Edits to a minibinder against a gammaproteobacterial radical SAM protein

The starting design is a 65-residue minibinder that lays its first strand alongside a strand of its target, a radical SAM protein from Gammaproteobacteria. All structures and outcomes here are computed rather than measured, so every effect on binding is a prediction.

Target sequence, possibly one domain of the protein: MDLQGHLLYIDITQICGIGCAFCMYADKHKAGISMELSTLARENLARLINAPEVKRISVSGEGEPLNNAKVFHEILGLSEGGKCFEFITSGFYPHDKMADFYDATNRIVSGNGDTCNIRLSADSHHIEKVKWRAHGFSLDYLRRRRPSGLSFSFRSIDTERDFTREYLKSELARWGVEATIEPRSVLE

Starting binder sequence: MRFLYVALSGRSFVLDVSEDGDVLVFELSPDPPDGRPITDREVERIVRAFFRENNPKKKKIRFKN

Backbone model:
């Protein structure tokens, strides 16, 4: 049976990492674990990533996968090429650190003959909790740096599409970026 | 529809999702890394992680070796 050309999901962390002074979720996720690449996990991932029927690979987590960016980059390094990766994140790093993450990600995927779509969460809950908003910054990064292996998309929840659309319009204006953006559902 | 999933432990699974939203989970790994069988709680956790916890629809979940 054909797997429809996508459909490997990889959970790399339970750790949320989006802290605020009152956030009960931050306490709940402090005890979470992150993936460690044992010999078995590495062998298993390499076999699945490089299977000919696997074309699209989504890396995310029960928490915020930027908390395990090192393992994400190691996972990318297992690819022999021709894969479309997706990384789903709130983008909560300061802008210089986000740029470093994008640069490293682009270096690995473009070097392997892969691509990576960075999917930024743009619902009201994530936007309220992050100090550093990556949305406009990332489009400015894309425009200025033209990373050959990266693309960006924005995740919304179904009940907030209008909110997300207006937020992104505001961020584009703030960064002087001309574009029309349609938010994407979780499985798009 | 079928999806491949790798959990935090490195264990791999097939998730077979019906049009009605029922999920059947098969473990793909020949041996679990720590030598113990997966529990119903762990299967449920995998399905939630896959659907990002905010899926409003109930899912009927069955594990199959």
């Amino acid at each position: 049976m054909d797997l429809q050309g996508h459909l490997l999901y990889i959970d790399i962390t339970q750790i949320c990492g989006i802290g605020c002074a009152f956030c009960m979720y931050a306490d709940k996720h402090k005890a979470g674990i992150s993936m460690e690449l044992s010999t078995l996990a590495r062998e298993n991932l390499a076999r699945l990533i490089n299977a000919p029927e696997v074309k699209r690979i989504s890396v995310s987590g029960e928490g915020e996968p930027l908390n395990n960016a090192k393992v994400f980059h190691e996972i990318l390094g297992l690819s022999e090429g021709g894969k479309c990766f997706e990384f789903i994140t709130s983008g909560f790093y300061p802008h210089d650190k986000m740029a470093d993450f994008y640069d490293a990600t682009n270096r690995i995927v473009s070097g392997n003959g892969d691509t990576c779509n960075i999917r930024l969460s743009a619902d009201s809950h994530h936007i309220e909790k992050v100090k550093w908003r990556a949305h406009g910054f990332s489009l400015d990064y894309l425009r200025r740096r033209r990373p050959s292996g990266l693309s960006f998309s924005f995740r919304s929840i179904d009940t907030e599409r209008d909110f997300t659309r207006e937020y992104l319009k505001s961020e584009l204006a703030r960064w002087g970026v001309e574009a029309t953006i349609e938010p994407r559902s979780v499985l798009e | 529809m079928r999806f491949l999933y790798v959990a935090l432990s490195g264990r791999s699974f097939v998730l077979d999702v019906s049009e009605d939203g029922d999920v059947l989970v098969f473990e793909l790994s020949p041996d679990p890394p720590d030598g113990r069988p997966i529990t119903d709680r762990e299967v449920e956790r995998i399905v939630r992680a896959f659907f990002r916890e905010n899926n409003p629809k109930k899912k009927k979940i069955r594990f199959k070796n």

Binder L4 and V6 form backbone hydrogen bonds along the target stretch from L7 to D11, with binder F3 against target L7 and binder Y5 against target Y9. Just past the strand, binder L8 rests among target D11, I12, T13, Q14, I33 and M35. The binder's helix reaches target Y9, S60 and E62. Each mutant carries several binder edits and is compared with the baseline, the best design up to that point.

The first mutant carries V6F, S12A and E53Q. Binder V6 packs against target I10 and L45, S12 grazes target N44, R47 and L48, and E53 has no stable contact. Computed binding goes up, and this mutant becomes the baseline. F6 keeps the strand pairing and also reaches target M35 and A41, while A12 only brushes target L48. Q53 lies against target Y9 and hydrogen-bonds to target S60, R155 and the G61 backbone. Either the added nonpolar contact or the new polar bonds could explain the gain.

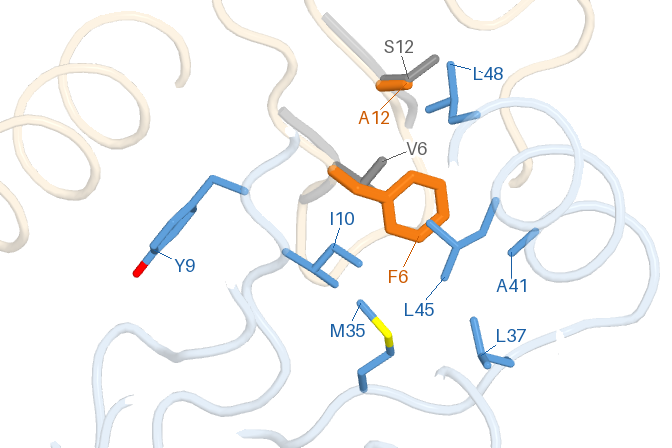
V6F and S12A near target I10, M35, A41, L45 and L48, with old side chains in gray, new ones in orange and target residues in blue. Here and below, any dashes link polar atoms that lie close in one sampled model; only those that persist from model to model count as bonds in the text.

Y5R, A7L and L8E come next. Binder Y5 touches target Y9 and hydrogen-bonds to target D11, A7 skims target D11 and M35, and L8 fills its site between target D11 and M35. The mutant ranks far lower and is dropped. No reliable binding arrangement emerges, so its contacts cannot be read. A glutamate at position 8 would bring negative charge close to target D11 and replace a nonpolar contact, which is one plausible cause.

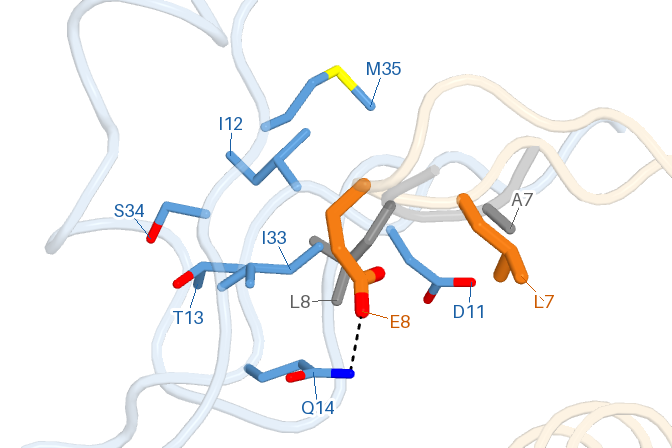
L8E and A7L beside target D11, I12, T13, Q14, I33 and M35.

Another mutant combines F6H, N55M and P56Q. Binder F6 sits against target I10, M35, A41 and L45, whereas N55 only brushes target V186 and P56 has no lasting partner. Computed binding goes down, and the baseline stands. H6 retains the backbone bonds and target I10 and L45 but loses target M35 and A41; the new loop residues make little contact. A polar ring probably suits this hydrophobic patch less well.

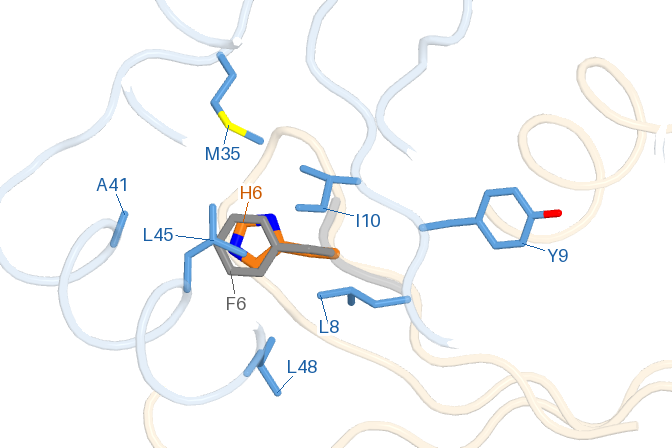
F6H among target I10, M35, A41 and L45.

F6S is then paired with R45T, changing the same phenylalanine and a helix arginine that leans on target E62. The pair ranks far lower and is discarded. The model cannot place this binder with confidence. Serine offers the hydrophobic patch almost nothing and threonine removes a positive charge near target E62, so either could contribute.

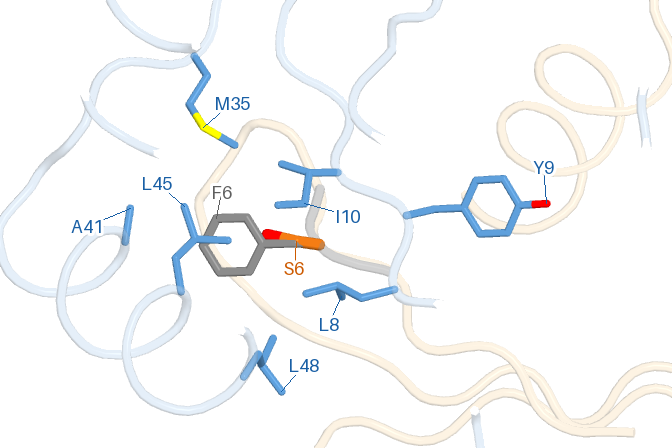
F6S with target I10, M35, A41 and L45.

Y5K, L8F and K57R alter the binder tyrosine on target Y9 and D11, the leucine beside target I12 and M35, and a loop lysine with no regular contact. Computed binding falls sharply, leaving the baseline in place. Again the binder finds no dependable position. Both mutants with a basic residue at position 5 fare badly despite the nearby acidic target D11, but both also replace binder L8, so the causes cannot be separated.

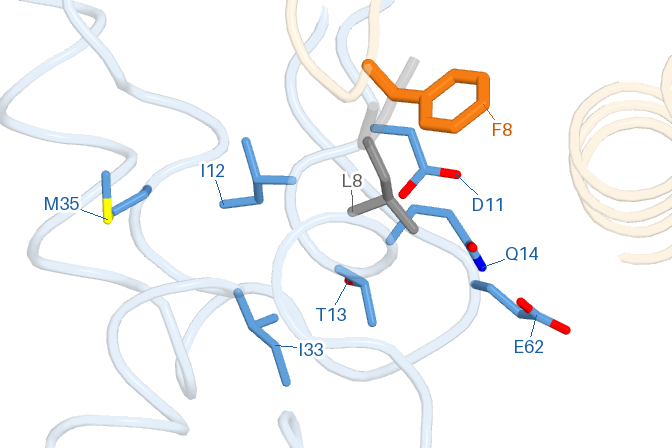
L8F near target D11, I12, Q14, I33 and M35.

The next mutant carries Y5F, F6V and R41A. Binder Y5 hydrogen-bonds to target D11, F6 covers the patch around target L45, and R41 makes no consistent target contact. It ranks higher and becomes the baseline. The binder shifts: F5 still packs on target Y9 and D11, and the restored V6 keeps its backbone bonds and target L45. Binder G10 and A12 now engage target N44, and binder L28 meets target L48. The tyrosine hydroxyl and the large ring at position 6 both appear dispensable, and the gain may come from the new seating.

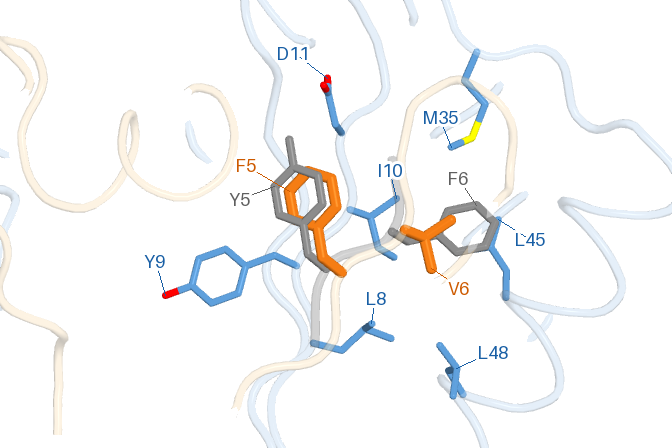
F6V and Y5F beside target Y9, I10, D11 and L45.

F3M, L8N and R48N follow. Binder F3 now rests on target Y9, L8 remains in its loop site, and R48 lies against target M24. Computed binding drops steeply, and the edits are set aside. M3 contacts target L7 instead, and N48 scarcely reaches target M24. N8 hydrogen-bonds to target E62 and the D11 backbone but loses target I12, T13 and I33. The new polar bonds apparently do not repay the packing lost across the edited positions.

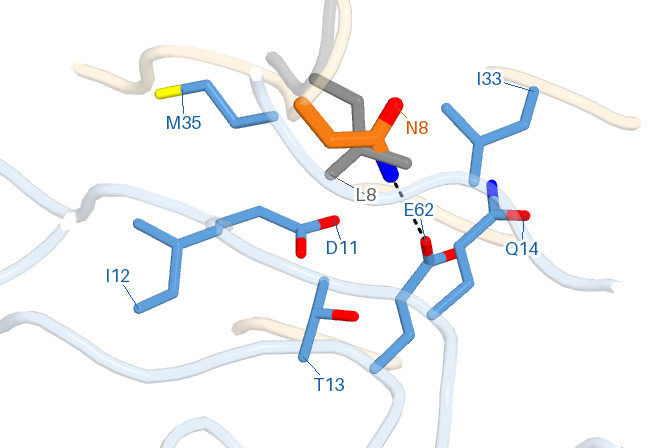
L8N with target D11, I12, T13, Q14, I33 and E62.

R11G, N54G and K58T change residues with little direct involvement. Binder R11 grazes target L40 and N44, N54 lightly touches target Y9, R155, V186 and L187, and K58 has no stable partner. This mutant ranks lower and is not kept. Of the new residues, only G54 even brushes the target, at V186. The binder moves, gaining contacts through P33 and F50 but losing those to target N44 from A12 and to target L48 from L28. Glycines in a strand and a helix may loosen the binder's fold.

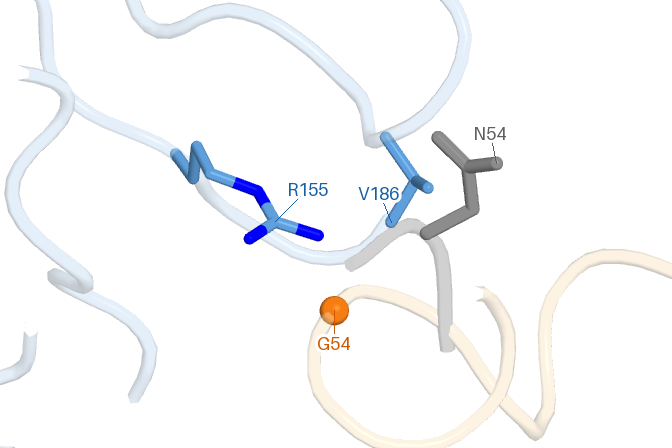
N54G near target R155 and V186, with the old binder laid onto the new pose.

In the mutant with L28I, R52K and K58R, the replaced residues are the binder leucine on target L48, an arginine that touches target M24 and hydrogen-bonds to target G61 and R155, and the unengaged lysine. Computed binding is essentially unchanged, so the baseline stays. K52 keeps those bonds and trades target M24 for E62, I28 draws back from target L48, and R58 remains free. These conservative swaps seem to preserve the chemistry that matters.

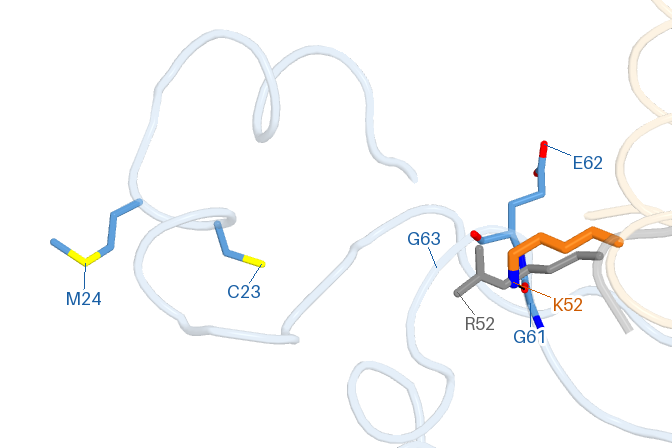
R52K beside target M24, G61 and E62.

V43A, I46V and Q53A all shorten side chains in the binder's helix. V43 and I46 have no persistent target contact, while Q53 packs against target Y9 and I88 and bonds to target R155 through its backbone. The mutant ranks higher and takes over as the baseline. In a shifted pose, A53 nestles against target D11, G61 and E62, with a backbone hydrogen bond to target S60. Binder K57 gains a salt bridge to target D158, while binder R45 loses its bridge to target E62. Smaller side chains may let the helix settle closer, although the two edits without target contacts could share the credit.

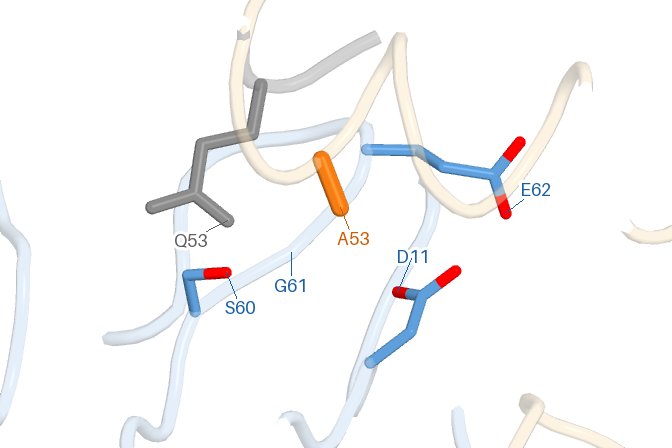
Q53A with target D11, S60, G61 and E62, the old binder overlaid on the new pose.

R2M and L28R replace a binder arginine that skims target L3, Q4 and G5 and the leucine on target L48. Computed binding goes down, and neither edit is retained. M2 just reaches target G5, and R28 has no stable contact. Losing target L48 is a doubtful explanation, since isoleucine at position 28 weakens that contact at no evident cost. A positive charge near target R47 may be unwelcome, but the contacts do not settle the matter.

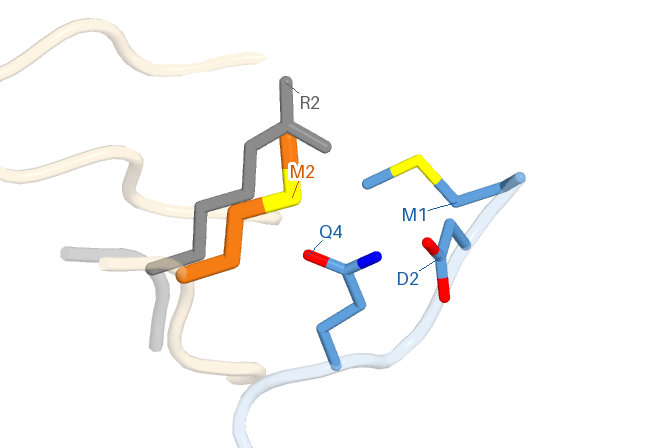
R2M near target M1, D2 and Q4.

F5L, L8F and K57W are tested together. Binder F5 lies on target Y9 and D11, L8 occupies its usual site, and K57 pairs with target D158. The result ranks lower, and the baseline holds. L5 keeps only target Y9, F8 loses target I12, T13 and S34, and W57 has no partner. The binder also shifts, pulling A53 away from target D11 and S60. Poorer fit at positions 5 and 8 is a reasonable inference.

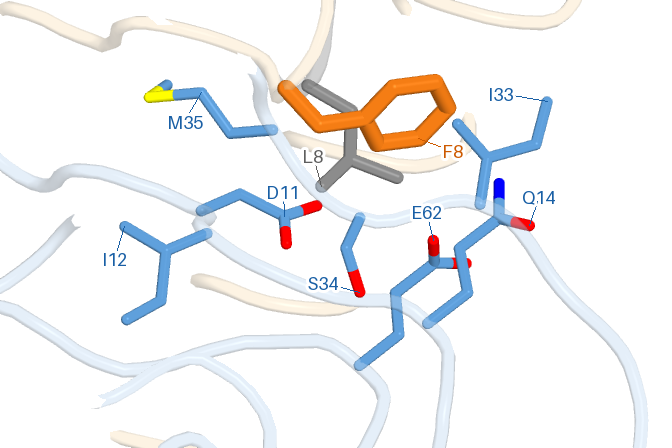
L8F beside target D11, I12, Q14, I33 and M35.

L8V, L28N and K57A change the same loop leucine, the leucine on target L48 and the lysine bridging to target D158. Computed binding stays about level, and the baseline is retained. As the pose shifts, V8 holds nearly all of leucine's contacts and adds a backbone bond to target D11. N28 hydrogen-bonds to target R47, and A57 gives up the salt bridge. A smaller aliphatic residue thus seems acceptable at position 8, and the bridge appears nonessential.

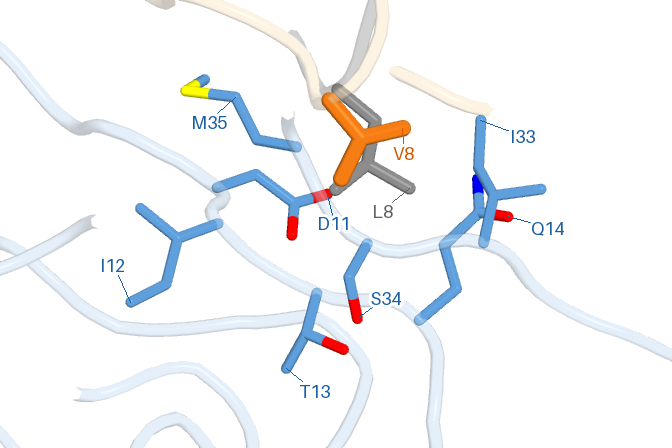
L8V among target D11, I12, T13, Q14, I33 and M35.

P32N and I38V affect binder loop residues that have no steady hold on the target. Computed binding goes up, making this mutant the baseline. Neither new residue gains a contact, and the binder loses both the L28 contact with target L48 and the K57 bridge to target D158. The contacts do not explain the gain, which may arise within the binder's own fold.

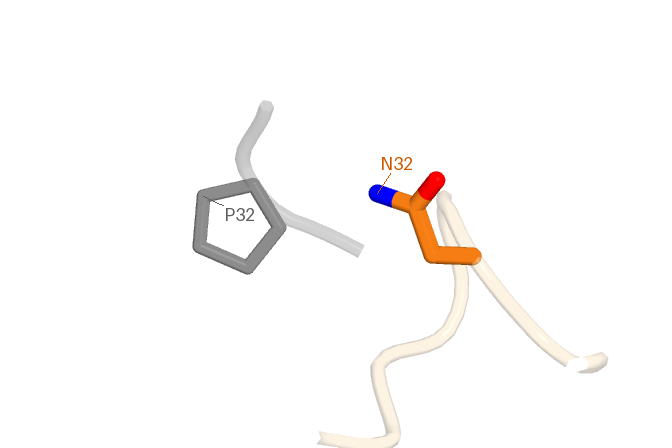
P32N, with the old binder laid onto the new pose and no target residue close enough to be drawn.

A7G, L8F and A12V replace the binder alanine grazing target D11 and M35, the loop leucine, and the alanine on target N44. This mutant ranks far lower and is dropped. G7 and F8 touch the same residues as their predecessors, and V12 adds target L48. Elsewhere, binder F3 leaves target Y9, and binder A53 leaves target D11 and S60. Added bulk or a more flexible strand may unseat the binder. Every mutant containing L8F ranks lower, although none tests it alone.

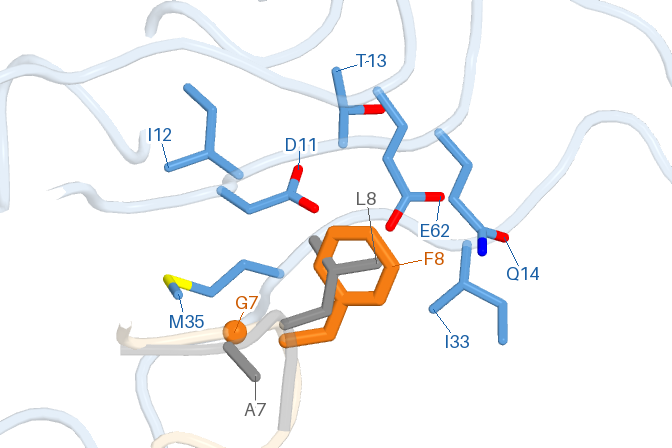
L8F and A7G near target D11, I12, Q14, I33 and M35.

The best design overall is the baseline established by P32N and I38V. It also carries Y5F, S12A, R41A, V43A, I46V and E53A relative to the start, with position 6 back at valine. It ranks far higher than the starting design, and its interface is predicted with confidence.

Final binder sequence: MRFLFVALSGRAFVLDVSEDGDVLVFELSPDNPDGRPVTDAEAERVVRAFFRANNPKKKKIRFKN

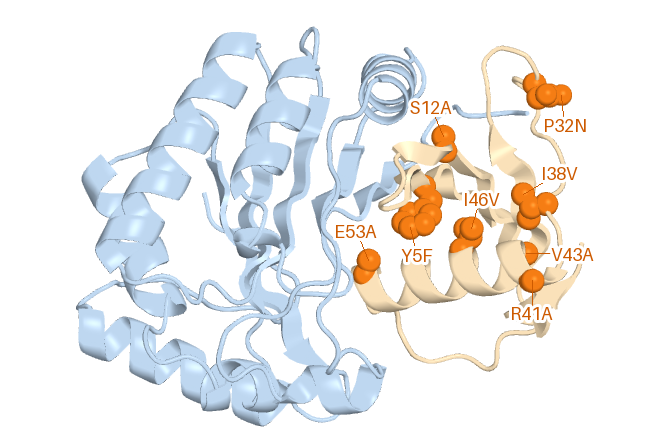
The whole final complex, with the target in pale blue, the binder in pale orange and side chains that differ from the start as orange spheres.

The predictions favor a binder that pairs its strand with target Y9 and D11 through the backbone of binder positions 4 and 6. They favor a hydrophobic side chain at position 6, valine or phenylalanine, facing target L45, and leucine or valine at position 8 against target I12, I33 and M35. Aromatic residues at binder positions 3, 5 and 50 gather around target Y9. Alanine suits binder position 12 beside target N44 and position 53 against target G61 and E62, while salt bridges from binder positions 45 and 57 appear optional. Because the edits come in groups, the cautions are inferences: avoid polar residues at position 6, polar or aromatic residues at position 8, basic residues at position 5, and new glycines in the binder's strands or helix.